The target is a BrnT family toxin from Dyadobacter.

Target sequence: MIEFEWDQNNIKHVCDDYPERGNTVFGVESVFYDPDFLVTSKRLIRGELRYYAVGVNSLEMVKAVVYTISGTKVRPISCWPANKQTKRYYYENRKN

Starting nanobody, numbered sequentially along the chain: EVQLVESGGGLVQAGGSLRLSCVASGININNNIVAWYRQPPGNERDWVATILGGSTDKADSVKGRFTVSRDNAKNTLYLQMNSLEPEDTATYYCWDSRRKIWGQGTLVTVSS

Folding the sequences together gives this model.
Amino acid sequence: MIEFEWDQNNIKHVCDDYPERGNTVFGVESVFYDPDFLVTSKRLIRGELRYYAVGVNSLEMVKAVVYTISGTKVRPISCWPANKQTKRYYYENRKN
Amino acid sequence: EVQLVESGGGLVQAGGSLRLSCVASGININNNIVAWYRQPPGNERDWVATILGGSTDKADSVKGRFTVSRDNAKNTLYLQMNSLEPEDTATYYCWDSRRKIWGQGTLVTVSS
């Protein structure tokens, strides 16, 4: 089981501030379990390396995620529905 | 039976390089968080590096010298260690987040 780092700040930003996105802690975590989870880019932002990725959540919705890795834990930063271009990239680059 | 098996340790001179391997069986590690730890003689086990997919993080003491990578087809985690120093002497373990299991370890000895 992947260990995730959640505190009040990222729960608020990821799950609570955008209720229309329908994110739950469990739903966001499920994206990381997609066998076809695909890192698309990485960026250094204010001294922190952030990863951009795409995967399918437990409801089979394609999601874009931003996260960091801290030690052995994943810290989600953002999660939103993938746009048309991101979905195309995901399906074209699946290993299955 | 889930297992992680490390290999590639040995005796190397300071400034040298080694590549460690961790082969997983009974579990697919491709989208797991998997990590390298090391235990210097007489000390606690210290975190070295972590990988999830293409994402990595490393301890400050090994930045610029060690690189963690994964070969998905071989279900294998690697640790490329360059510019080795005597302080890198330790038994190196891989660890899988999903099953929370350790390998048996592989000994790296760096001589001056």

All the structures and binding outcomes here come from computation, and none has been measured.

Scoring I33R suggests poorer binding than the starting nanobody. In CDR1, I33 rests against the target's I2, T72, K73 and V74, whereas the arginine mutant cannot be placed reliably. A long, charged side chain probably suits this largely nonpolar patch badly, and the starting design remains the current lead.

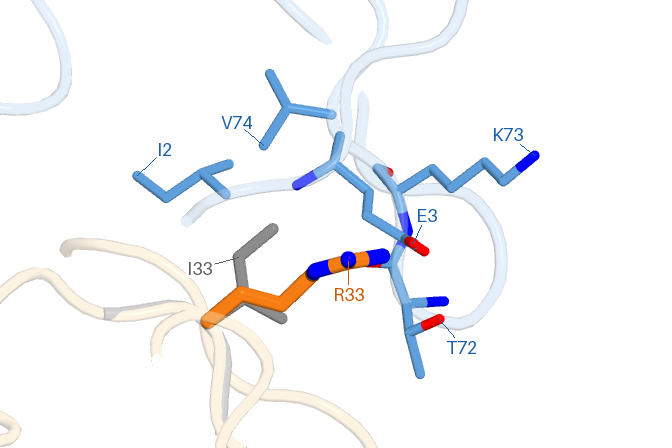
I33R is laid onto the earlier pose, with the old side chain in gray, the new one in orange, and target I2, E3, T72, K73 and V74 in blue. These views use one predicted model apiece and draw its polar contacts as dashes; the description keeps to bonds found in a majority of the models.

The predicted effect of A35E on affinity is detrimental. The binder's A35 only grazes target T72, and with glutamate there the binding mode becomes uncertain. There may be too little room or water at this spot for a carboxylate.

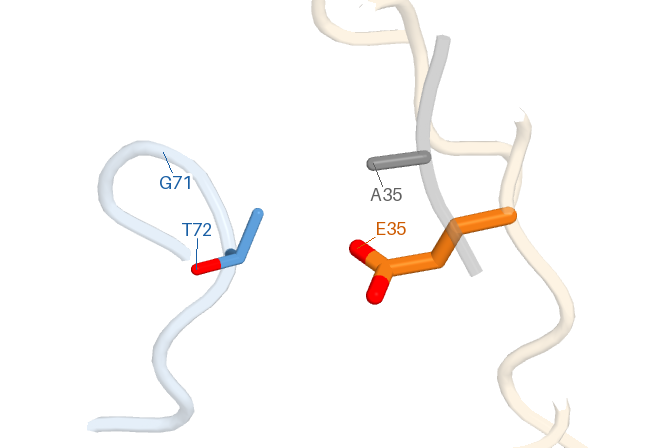
A35E is shown with target G71 and T72.

R98I is expected to be unfavorable for binding. In CDR3, R98 forms a hydrogen bond with target M1, main chain to main chain. Isoleucine could in principle keep that bond, so the contacts don't explain why this mutant lacks a dependable pose.

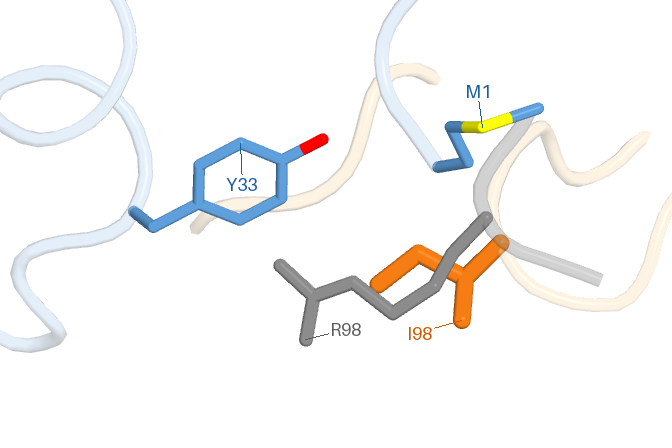
R98I appears beside target M1 and Y33.

Modelling N31M, R98F and R99F together suggests weaker binding. Methionine cannot reproduce the hydrogen bonds from the binder's N31 side chain to the backbone of target D34 and P35. The phenylalanines replace two charged CDR3 residues, of which R99 has no stable contact. No convincing complex emerges, and the blame cannot be assigned to one mutation.

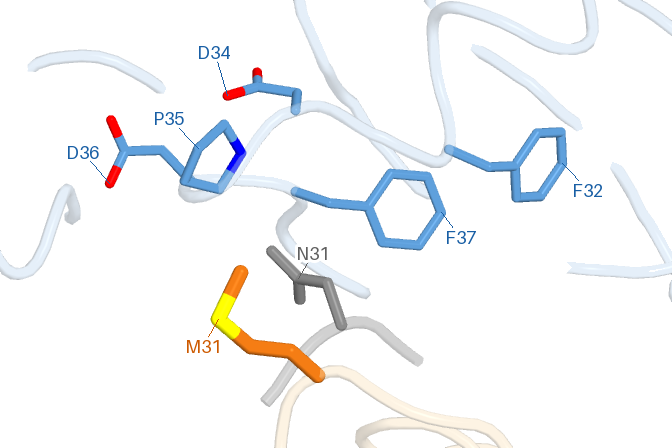
N31M is shown near target F32, D34, P35, D36 and F37.

The computed effect of combining N30R, G53A and D57A is beneficial. Two binder positions without steady contacts now have partners: R30 in CDR1 forms a salt bridge with target D36, and the new methyl of A53 in CDR2 meets target F37. A57 stays against target I69 but gives up the aspartate's hydrogen bond to the target G71 backbone.

Elsewhere, binder T56 gains a hydrogen bond to target Y51, while binder I33 and T50 lose their packing with target V74 and G71, respectively. The gains presumably outweigh the losses, though no single mutation can be credited. All three go forward in the current lead.

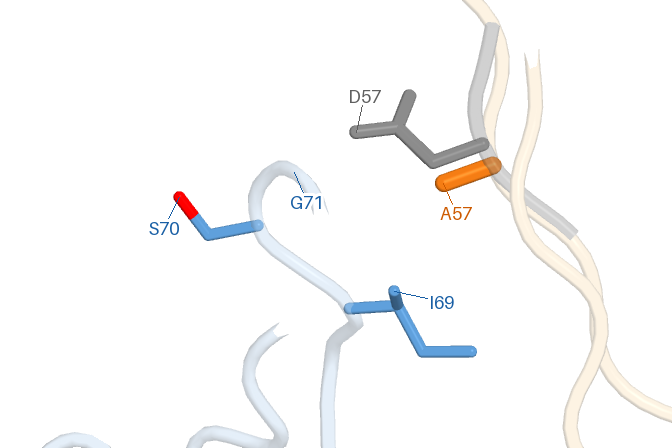
D57A is shown with target I69, S70 and G71.

The triple mutant N31G, S55A and R98V is predicted to be strongly unfavorable. In the current lead, N31 and R98 only brush the target, but S55 in CDR2 nestles against target Y51 and Y67 and hydrogen-bonds to Y67. The mutant has no trustworthy pose, and those old contacts make S55A the main suspect.

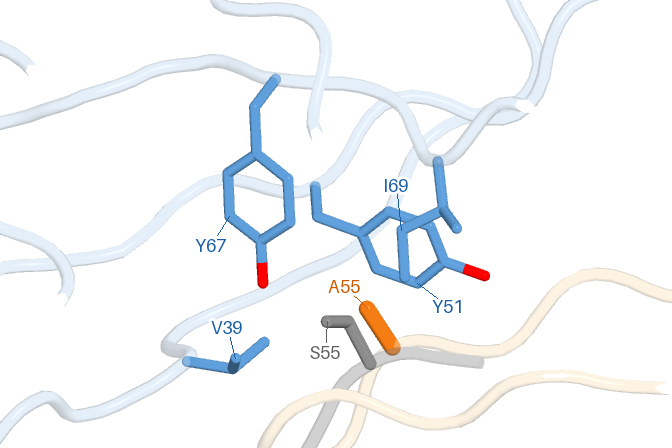
S55A, from the triple mutant, appears among target V39, Y51, Y67 and I69.

Scoring S55A alone suggests far poorer binding, again without a settled binding mode. Alanine differs from serine only in lacking the hydroxyl, so the hydrogen bond to target Y67 is probably an anchor for this interface.

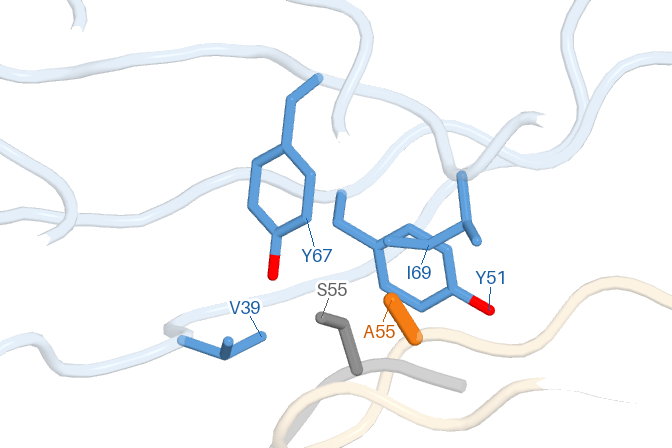
The single mutation S55A is shown with target V39, Y51, Y67 and I69.

Little or no effect on affinity is expected from N31G alone. Binder N31 lightly touches target I2, D34 and P35, and glycine retains only a faint contact with I2. The side chain seems dispensable in this background, but the current lead keeps its asparagine.

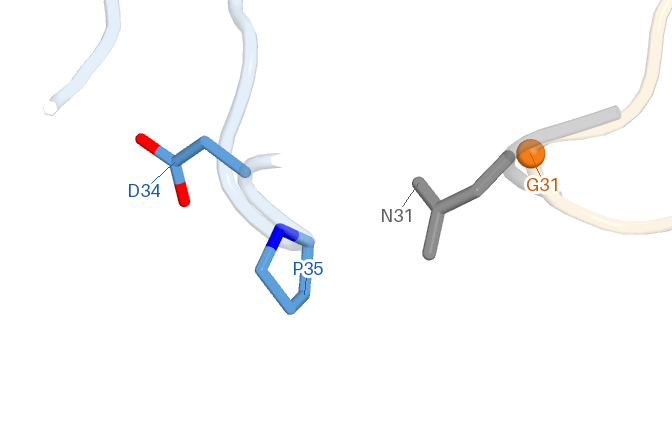
N31G is shown next to target D34 and P35.

Pairing N31G with S55A is modelled as highly unfavorable. The binder loses both the light contacts of N31 and the serine's bond to target Y67, and it cannot be positioned with confidence. Given the two single mutants, the missing hydroxyl is the likely cause.

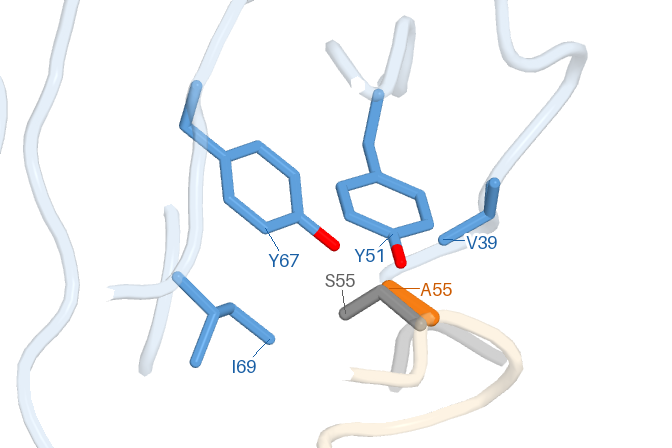
S55A, from the double mutant, is drawn with target V39, Y51, Y67 and I69.

Modelling I33A points to much weaker binding. In the current lead, I33 lies against target I2 and T72, and the alanine mutant finds no reliable fit. A methyl is probably too short to reach them. Together with I33R, this suggests that the position needs both bulk and nonpolar character.

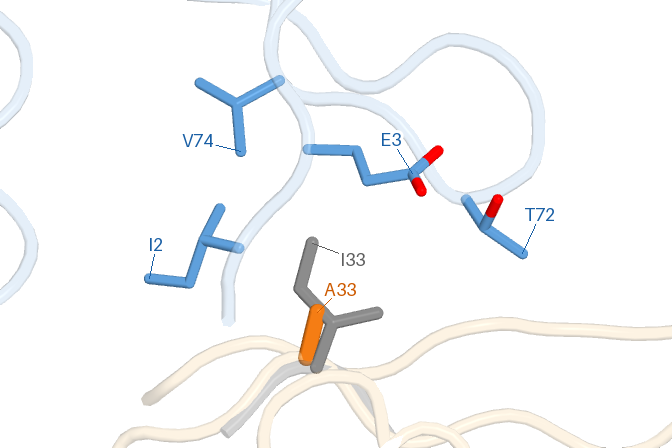
I33A is shown with target I2, E3, T72 and V74.

The predicted effect of A57L is severely detrimental. Binder A57 sits against target I69, but the leucine mutant yields no credible complex. Both alanine and aspartate can be accommodated here, so the bulkier leucine may crowd the neighboring target loop.

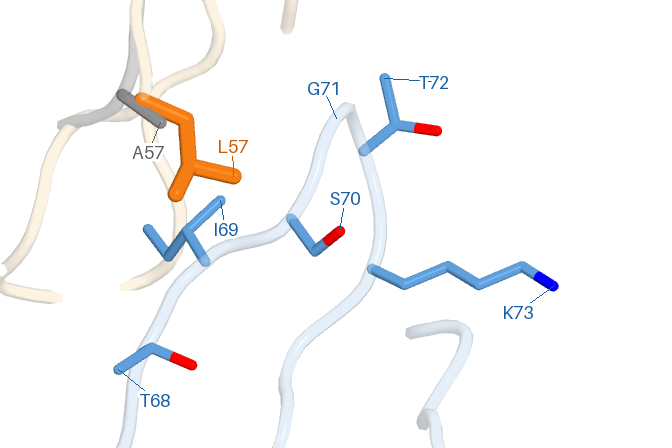
A57L is laid onto the earlier pose beside target T68, I69, S70, G71, T72 and K73.

G54S with R98V is computed to be favorable for binding. Before and after, binder position 54 only skims target V39 and Y51, and position 98 only skims target M1. Binder T56 even loses the hydrogen bond it had gained to target Y51, so the contacts don't account for the improvement. Both mutations enter the current lead, with their separate contributions unknown.

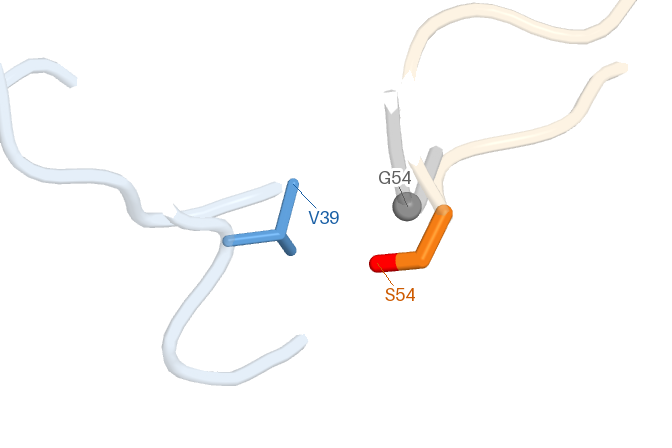
G54S is shown beside target V39.

Scoring S54R suggests poorer binding. The arginine makes fuller contact with target V39 than the serine does, so more contact is no guarantee of a gain. One possible cost is holding a flexible, charged side chain against a nonpolar residue. The current lead retains S54.

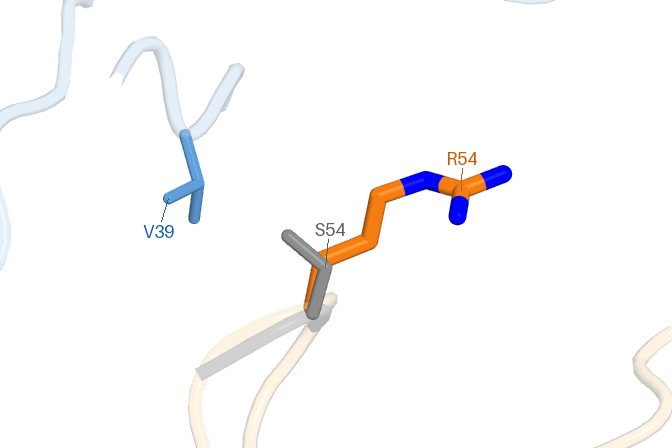
S54R is shown beside target V39.

The expected effect of L52V, A53G and S97T together is strongly detrimental. All three original residues make only light contacts: L52 with target I2, F32, I69 and V74, A53 with target F37 and V39, and S97 with target M1. The mutant's placement is uncertain. Trimming two adjacent CDR2 side chains may loosen the fit to a hydrophobic surface, but the threonine could also contribute.

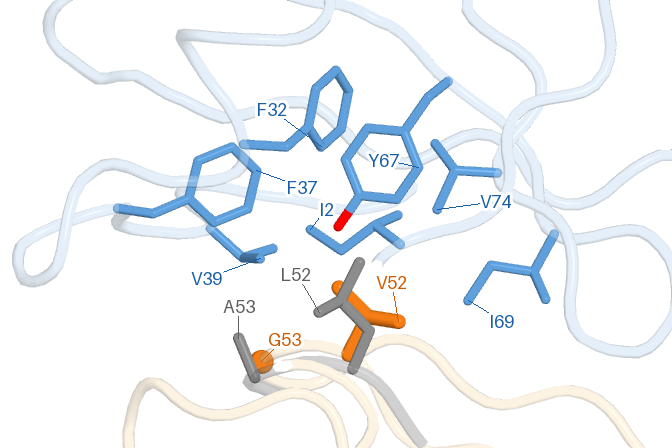
L52V and A53G appear with target I2, F32, F37, V39, Y67, I69 and V74.

I33L is predicted to be favorable for binding. Leucine keeps the same partners, target I2 and T72. Meanwhile, binder A53 settles against target F37, and binder S97 gains a main-chain hydrogen bond with target M1. Moving the branch point while keeping the hydrophobic bulk may let the other loops seat better. L33 joins the current lead.

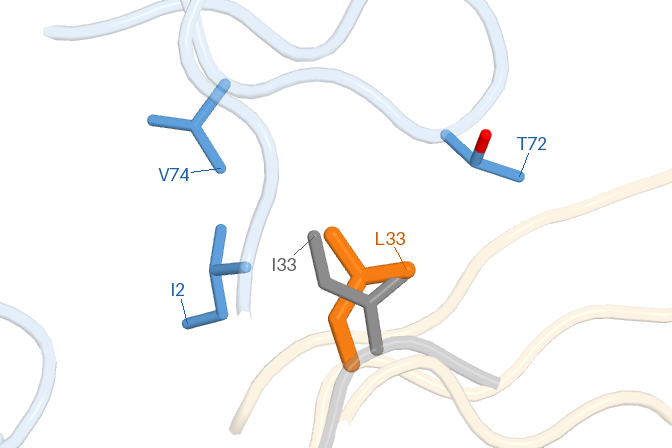
I33L is shown with target I2, T72 and V74.

Modelling S97A suggests better binding. In CDR3, A97 preserves the backbone bond to target M1 and adds contact with target I2, whose side chain plausibly prefers a methyl to a hydroxyl. Binder L52 also comes to rest on target Y67, and binder V98 on target Y33. The mutation is kept.

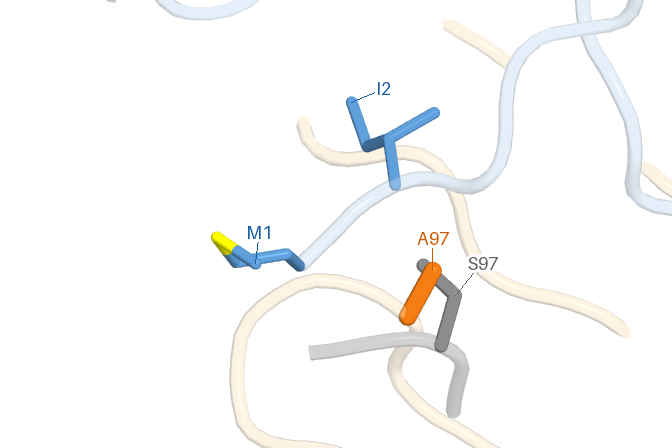
S97A is shown with target M1 and I2.

The best design overall carries N30R, I33L, G53A, G54S, D57A, S97A and R98V. It is predicted to bind far better than the starting nanobody, and its interface is modelled with confidence.

Final sequence: EVQLVESGGGLVQAGGSLRLSCVASGINIRNNLVAWYRQPPGNERDWVATILASSTAKADSVKGRFTVSRDNAKNTLYLQMNSLEPEDTATYYCWDAVRKIWGQGTLVTVSS

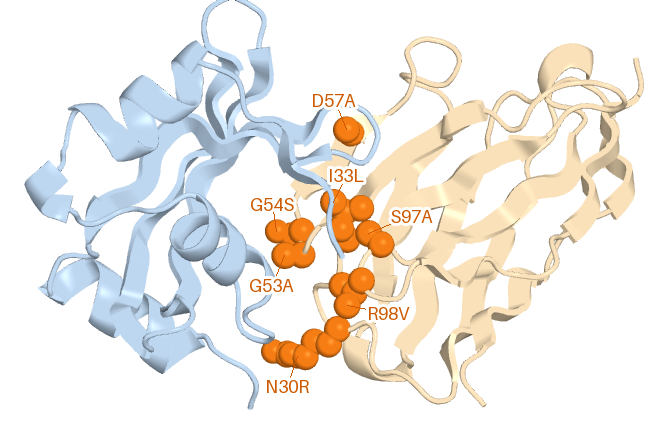
The whole final complex shows the target in pale blue and the binder in pale orange, with side chains that differ from the start as orange spheres.

For this target, the predictions most clearly favor a binder with serine at 55 to hydrogen-bond with target Y67, and a sizeable aliphatic residue at 33, preferably leucine, against target I2 and T72. They also favor small side chains at 57 and 97, where alanines meet target I69 and I2. R30 by target D36, A53 by target F37, S54, and V98 by target Y33 belong to the preferred set, although each improved the design only in combination.

Binder L52 lies against target F32 and Y67 and was never varied alone. Other modelled contacts went untested: binder Y37, W47, T50 and W95 hold the target stretch from I69 to T72, the backbone of binder T56 bonds to target Y51, and binder K100 pairs with target E3.

The predictions argue against removing the hydroxyl at 55, shrinking 33 to alanine or putting leucine at 57. They also disfavor arginine at 33 or 54, glutamate at 35 and, at least in the starting background, isoleucine at 98.